The target is the DUF2922 domain-containing protein of Staphylococcus kloosii.

Target sequence: MTQTLELTFTNDLKKPLKLQLSKIEHDVDATKVRNSMAALIDLDILRISKSKPTQVQSAHLIDKTIRTLFDVSTTPN

Starting nanobody, numbered sequentially rather than by an antibody scheme: QVQLQESGGGLVQAGGSLRLSCAASGNTDNILWEGWYRQAPGKEREFVAAIFANTYILYADSVKGRFTISRDNAKNTVYLQMNSLKPEDTAVYYCASDGGTYWGQGTQVTVSS

In silico complex, binder last:
Amino acid sequence: MTQTLELTFTNDLKKPLKLQLSKIEHDVDATKVRNSMAALIDLDILRISKSKPTQVQSAHLIDKTIRTLFDVSTTPN
Amino acid sequence: QVQLQESGGGLVQAGGSLRLSCAASGNTDNILWEGWYRQAPGKEREFVAAIFANTYILYADSVKGRFTISRDNAKNTVYLQMNSLKPEDTAVYYCASDGGTYWGQGTQVTVSS
């Protein structure tokens, strides 16, 4: 199962900065994710829309399921 | 409890290429991201590249377009392909995971003019 991990930081103006990590194929631990986000801030390597994240806000795993209503390319009969 | 081992460093002429490897072992299930840092003599250690979950990649401006980071999840190994090497790329290159929680021992890259 493939999921998207959405990380939300805030900058010094308290504006949200979002980063999506696609193709997450393993379980993620909430504490590990939070610690990893804090480490990224400390290393000062991440820029989102040219803005520096300074606080951890949230992380969400997003699971999308597609239910096909029709698809003429795959209709066999 | 994660061990990181770099390999692939060496001496190369300017314009040449090297590929570094960072093999991870131990309790690797919880590694969210891995990266490469480098430290030249007399300088602070600096960020080179990072890869998150095999999908999101960051590069330092000084290496964009020349270095490529990638990951083989089956082997728990991260690679740094370094092309168009310059003398200023000379440094000890370190592999790190999860923001520096774990570090390798480093591999020397020397680029001669």
């Amino acid at each position: 199962m493939t999921q998207t991990l959405e990380l939300t930081f805030t900058n010094d103006l308290k504006k949200p900065l979002k980063l999506q990590l696609s193709k997450i194929e393993h379980d993620v631990d909430a504490t590990k994710v939070r610690n990893s986000m804090a480490a990224l801030i400390d290393l000062d390597i991440l820029r989102i829309s040219k803005s520096k994240p300074t606080q951890v806000q949230s992380a969400h795993l997003i699971d999308k399921t597609i239910r096909t209503l029709f698809d003429v390319s795959t209709t066999p009969n | 409890q994660v061990q990181l081992q770099e390999s692939g460093g060496g001496l190369v002429q300017a314009g040449g290429s090297l590929r570094l490897s960072c093999a991870a072992s131990g309790n690797t299930d919880n590694i969210l991201w891995e990266g490469w840092y480098r430290q030249a003599p007399g300088k602070e250690r600096e960020f080179v590249a990072a890869i998150f979950a095999n999908t999101y990649i960051l590069y330092a401006d000084s290496v964009k377009g020349r270095f490529t980071i990638s990951r083989d999840n089956a082997k728990n190994t991260v690679y740094l392909q370094m092309n168009s090497l310059k003398p200023e790329d000379t440094a000890v290159y370190y592999c790190a995971s999860d923001g520096g929680t774990y570090w390798g021992q480093g591999t020397q890259v020397t680029v001669s003019s």

All structures and binding effects here come from computation, not experiment.

In the binder's CDR2, Tyr56 lies against target Leu19 and Leu21, while Ala53 grazes Ser22, Lys23 and Ile24 of the target. Binder Asp29 and Asn54 have no lasting contacts. Does D29S+A53V+N54D+Y56Q leave predicted binding better or worse?

Better, and all four substitutions are carried forward. Asp54 and Gln56 hydrogen-bond to the target backbone at Ser22 and Gln20, respectively, and Ser29 meets target His26, though binder Thr55 loses its own bond to Ser22. Polar side chains may suit this exposed backbone, but no single substitution can take the credit.

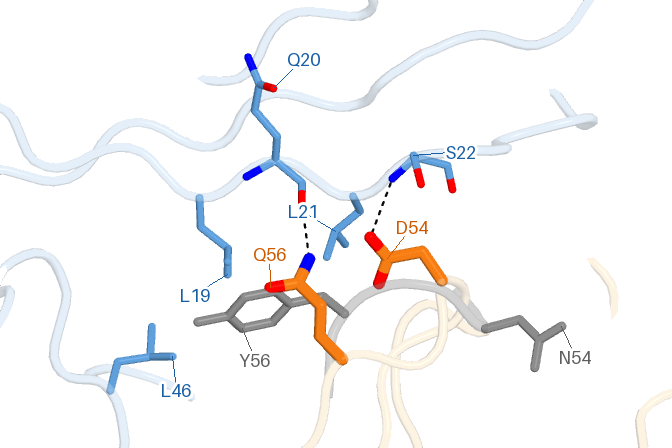
Y56Q and N54D beside target Leu19 to Ser22, with old side chains gray, new ones orange and target residues blue. In every panel, a dashed line is a polar contact in that particular model; the text follows the consensus of the predictions, so the two can differ.

Binder Ser29 touches target His26 and Asp54 holds Leu21 and Ser22, while the binder's Val53 and Asp98 only brush the target. What is the expected outcome of S29N+V53T+D54V+D98E?

Probably much weaker binding. No reliable complex emerges. Valine cannot make Asp54's side-chain hydrogen bond, which is one possible cause among several.

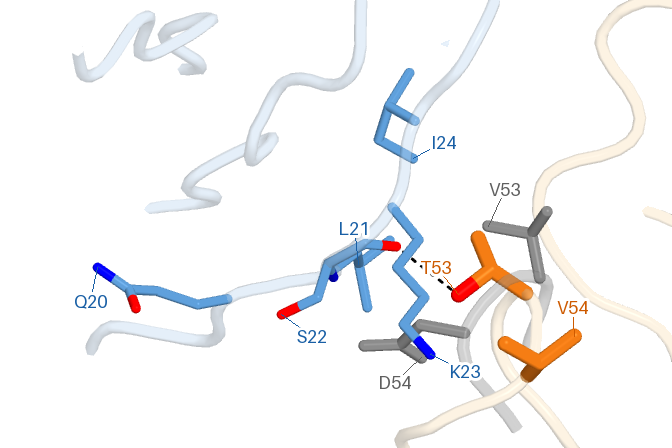
D54V and V53T near target Gln20 to Ile24.

Binder Asp54 and Gln56 bond to the target backbone, Val53 skims target Leu21 and Ile24, and Thr55 has no steady partner. Is binding predicted to improve with V53S+D54N+T55G+Q56Y?

No, it is far worse, with no dependable binding position. Replacing both backbone-binding residues while adding a flexible glycine may unsettle CDR2.

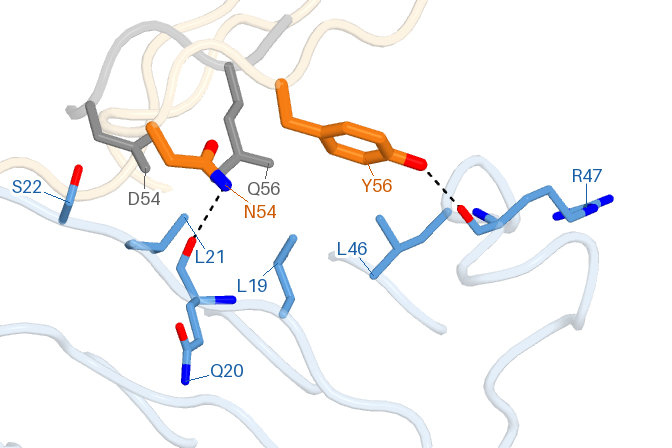
D54N and Q56Y near target Leu19 to Ser22.

Ser29, in the binder's CDR1, rests against target His26. Would the S29N mutant be preferred over the best design so far?

No, predicted binding is about equal, so serine stays. Asn29 keeps the histidine contact, although binder Leu58 loses touch with target Leu46. Either small polar residue seems adequate here.

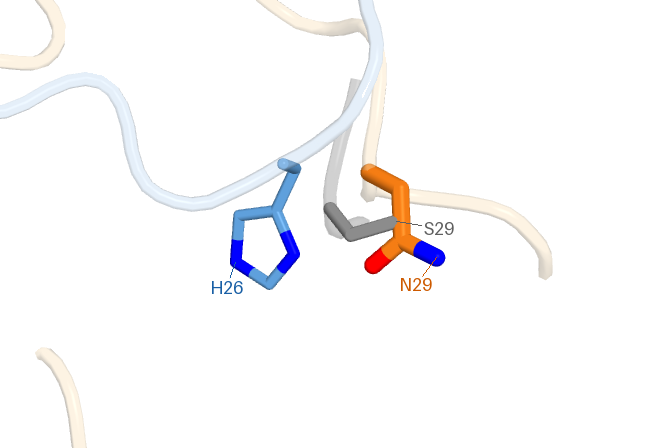
S29N beside target His26.

Binder Leu32 nestles against target Leu5 and Val33, while Ser29, Asp54 and Gln56 hold target His26, Ser22 and Gln20. Does S29H+L32E+D54S+Q56Y undermine the best design so far?

Yes, modelled binding is worse. The binder shifts, and Glu32 bonds to target His26 and touches Val28 and Lys32. His29 finds no partner, and both CDR2 bonds to the backbone disappear. A charged side chain plausibly fits poorly where leucine covered a hydrophobic patch, though it is not tested alone.

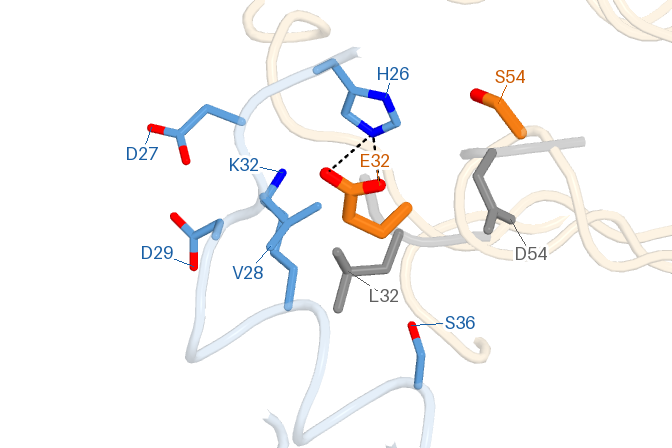
L32E and D54S near target His26, Val28 and Lys32, with the old binder overlaid on the new pose.

Consider S29N+L32M+W33F+D54G. Binder Trp33 hydrogen-bonds to Ser36 and leans on Leu40 and Leu43 in the target's helix, while Ser29, Leu32 and Asp54 meet target His26, Val33 and Ser22. Does this mutant raise, lower or preserve predicted binding?

It lowers it. Met32 reaches target Leu7, Val33 and Ser36, Phe33 keeps both leucines, and binder Asp98 gains a salt bridge to target Lys32. However, Gly54 hardly reaches the target and Gln56 loses its backbone bond, so a loosened CDR2 may outweigh the gains.

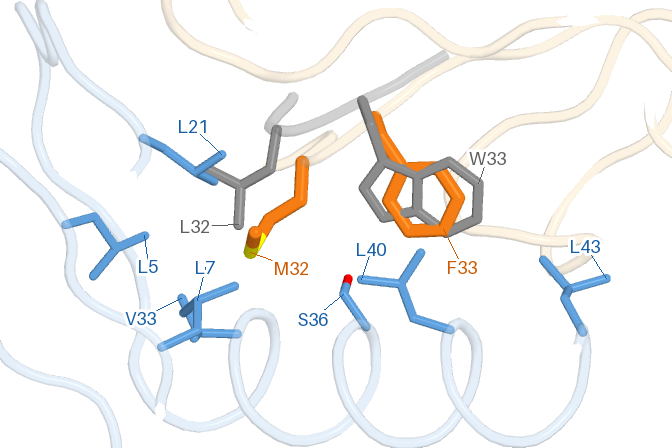
L32M and W33F among target Leu5, Leu7, Val33, Ser36, Leu40 and Leu43.

Binder Asp54 sits against target Leu21 and bonds to the Ser22 backbone. Does D54L alone make predicted binding better or worse?

Far worse, and the binder cannot be placed with confidence. Leucine is roughly aspartate's size but has no polar side-chain atoms, suggesting that the charge or hydrogen bond matters more than filling the space.

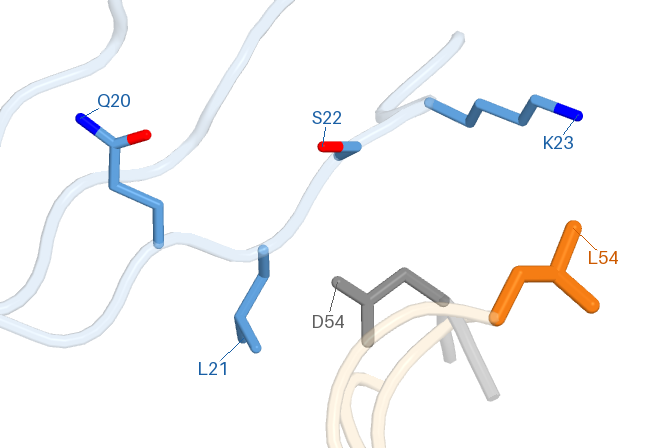
D54L beside target Gln20 to Lys23.

Binder Leu32 spans Leu5 on a target strand and Val33 on the helix. What is the expected outcome of L32A?

Probably a large loss of binding, with no convincing complex. Alanine is likely too short to cover this hydrophobic patch.

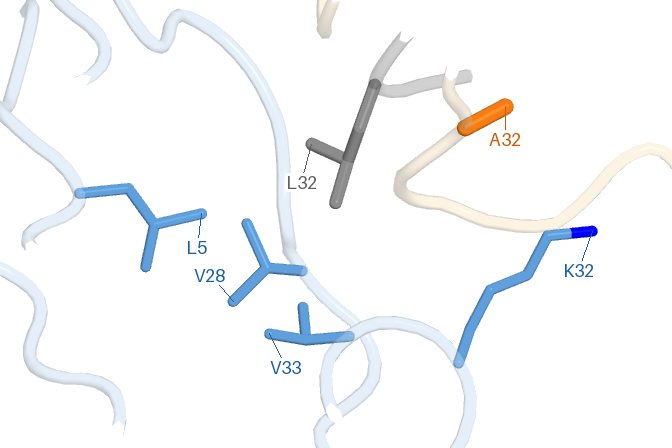
L32A near target Leu5, Val28, Lys32 and Val33.

Return to binder Asp54 and its hold on target Leu21 and Ser22. Is the binder predicted to bind better with D54W?

No, far worse, and its position becomes uncertain. Like leucine, tryptophan removes the carboxylate, and extra surface apparently cannot compensate.

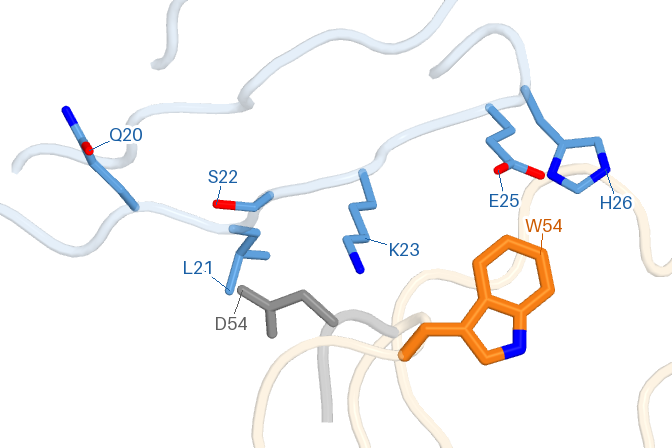
D54W near target Gln20 to Lys23, Glu25 and His26.

Binder Trp33 contacts the target helix, Asp54 and Gln56 bond to the target backbone, and Thr55 has no regular contact. Would the W33F+D54N+T55G+Q56Y mutant be preferred?

No, the best design so far is predicted to bind better. Phe33 retains target Leu40 and Leu43, Asn54 touches Leu21 and Ser22, and Tyr56 meets Leu19. Neither backbone bond survives, which hints that contact alone is not enough for CDR2.

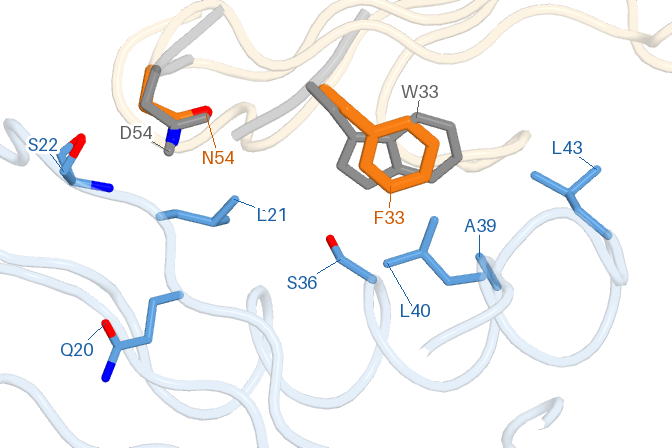
W33F and D54N with target Leu21, Ser22, Ser36, Leu40 and Leu43.

Binder Asn30 lightly touches target Asp27 and Lys32, Asp98 brushes Ser36 and Ala39, and Trp33 and Asp54 hold the helix and Ser22. Does N30S+W33F+D54N+D98E undermine predicted binding?

Yes, severely, leaving no trustworthy complex. These substitutions look conservative, and their effects cannot be separated, but every mutant that has replaced Asp54 has fared worse.

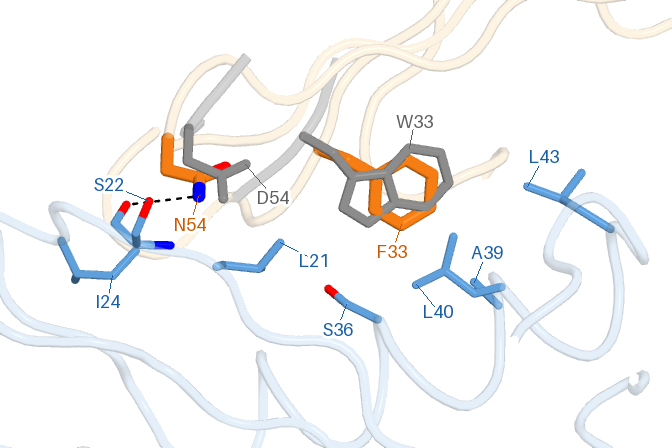
W33F and D54N near target Leu21, Ser22, Ile24, Ser36 and Leu40.

Consider F52V in CDR2, where the binder's ring lies across target Leu19, Leu21 and Leu40. Does it raise, lower or preserve modelled binding?

It lowers it sharply, and no clear binding mode remains. Valine is hydrophobic too, but probably too small to bridge leucines from both strand and helix.

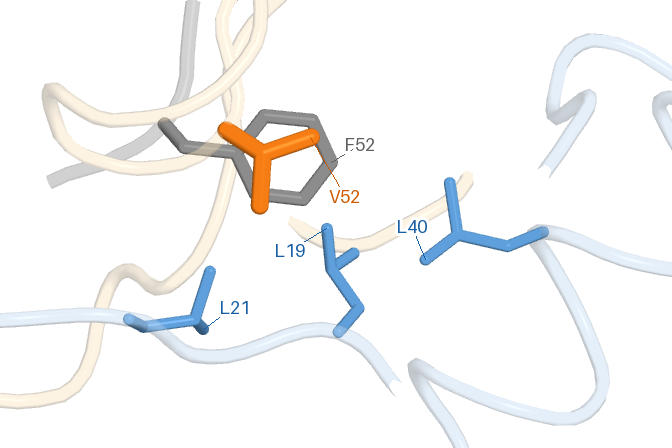
F52V facing target Leu19, Leu21 and Leu40.

Binder Trp33 bonds to target Ser36 and rests on Leu40 and Leu43. Does W33F by itself leave predicted binding better or worse?

Better, and it is kept. Phe33 contacts all three residues without a hydrogen bond, while binder Asp98 now bonds to Ser36. Binder Asn30 engages target Asp29 and Lys32, though Ser29 leaves His26. The smaller ring may fit the helix more comfortably. Earlier mutants containing W33F probably suffered from their other substitutions.

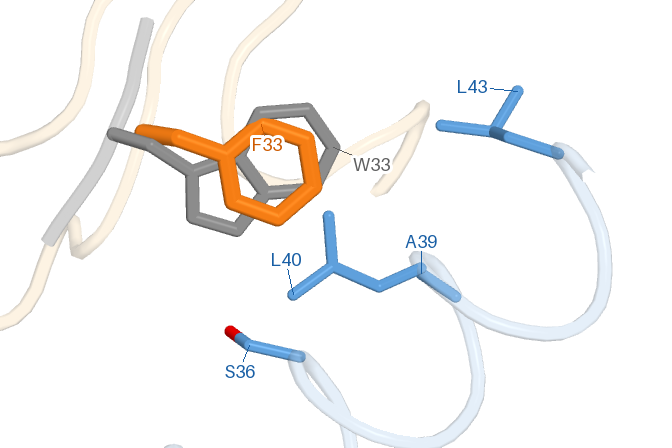
W33F against target Ser36, Ala39, Leu40 and Leu43.

Binder Asn30 now bonds to the backbone of target Asp29 and touches Lys32. What is the expected outcome of N30S?

Probably unchanged binding, so asparagine stays. Ser30 hydrogen-bonds to target Lys32 instead, while binder Asp98 loses its hold on Ser36. These polar contacts seem to be exchangeable at little cost.

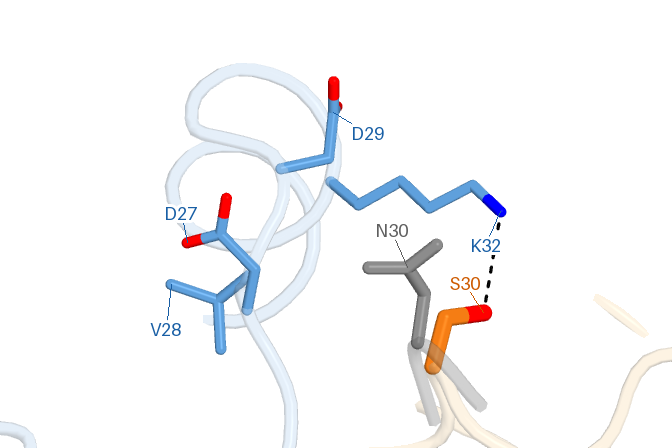
N30S near target Asp27 to Asp29 and Lys32.

Binder Phe33 fits against target Ser36, Leu40 and Leu43. Is binding predicted to be better with F33Y?

No, worse. Tyr33 hydrogen-bonds to the backbone of target Ser36 and Leu40 but loses Leu43. Tryptophan and tyrosine both form hydrogen bonds here and both trail phenylalanine, suggesting that a snug nonpolar fit counts for more.

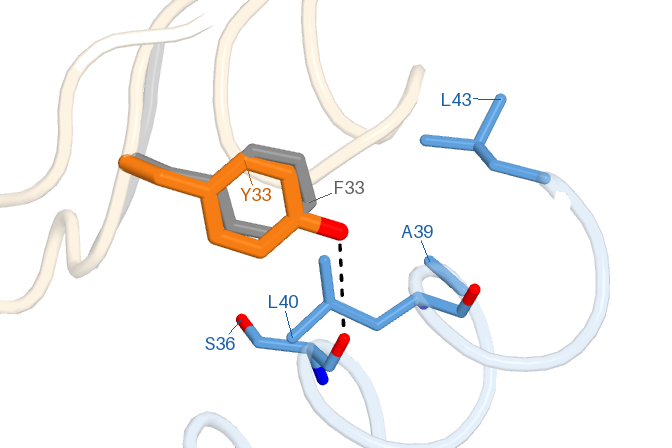
F33Y against target Ser36, Ala39, Leu40 and Leu43.

Thr101, in the binder's CDR3, makes no lasting contact with the target. Would the T101E mutant be preferred over the best design so far?

Yes, it is predicted to bind better and is carried forward. Glu101 forms a salt bridge with target Lys32, and binder Asp98 joins it, while Asn30 gives up its contacts. The longer, acidic side chain likely lets CDR3 reach the lysine's positive charge.

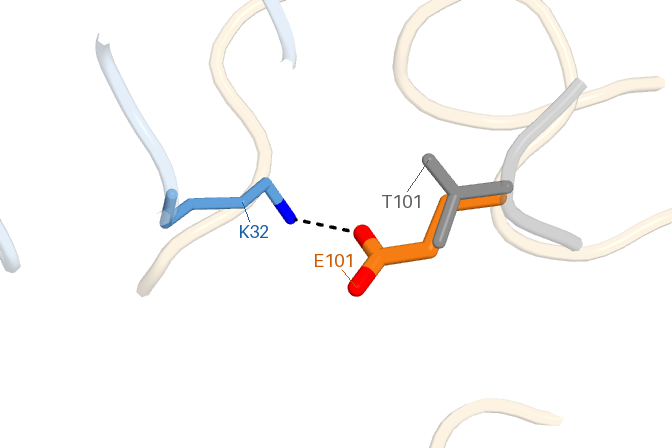
T101E beside target Lys32.

Binder Leu32 covers target Leu5 and Val33, Gln56 bonds to Gln20, Leu58 touches Ile45, and Asp98 engages Lys32 and Ser36. Does L32I+Q56Y+L58F+D98W undermine the best design so far?

Yes, predicted binding is far worse, with no credible complex. Tryptophan cannot keep Asp98's salt bridge, and the larger rings may crowd the interface, but the cause is not isolated.

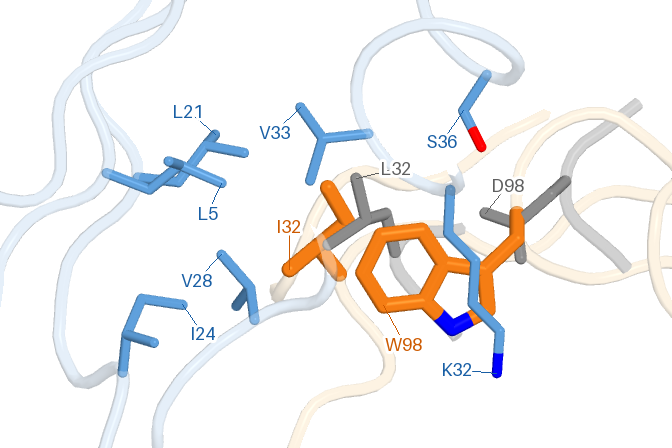
D98W and L32I near target Leu5, Lys32, Val33 and Ser36.

The best design overall carries D29S+W33F+A53V+N54D+Y56Q+T101E. It is predicted to bind far better than the starting nanobody, with moderate confidence in the modelled interface.

Final sequence: QVQLQESGGGLVQAGGSLRLSCAASGNTSNILFEGWYRQAPGKEREFVAAIFVDTQILYADSVKGRFTISRDNAKNTVYLQMNSLKPEDTAVYYCASDGGEYWGQGTQVTVSS

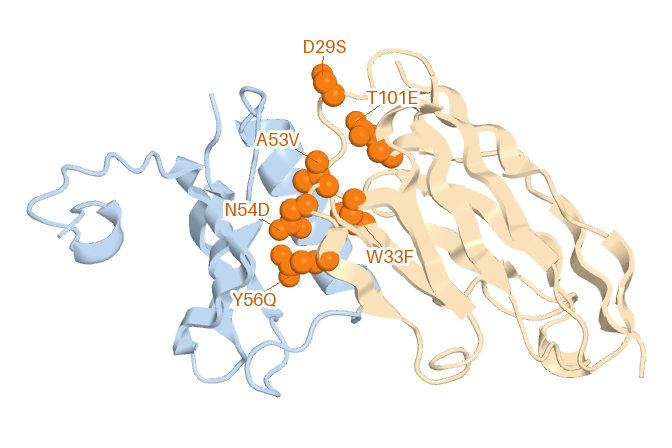
The final complex, with the target pale blue, the binder pale orange and side chains that differ from the start as orange spheres.

For this target, the predictions favor a hydrophobic core with well-placed polar residues around it. Binder Leu32 covers target Leu5 and Val33, Phe33 covers Leu40 and Leu43, and Phe52 bridges Leu19, Leu21 and Leu40. The binder's Tyr37, Phe47 and Leu58 extend this surface to target Leu43 and Ile45.

At the edges, the predictions favor binder Asp54 for the target's Ser22 backbone and the acidic pair Asp98 and Glu101 for target Lys32. Gln56 suits the Gln20 backbone, though it is never changed alone, and binder positions 29 and 30 accept serine or asparagine. The changes to avoid in the binder are shrinking Leu32 or Phe52, putting a hydrophobic residue at 54, and adding polar groups to the ring at 33.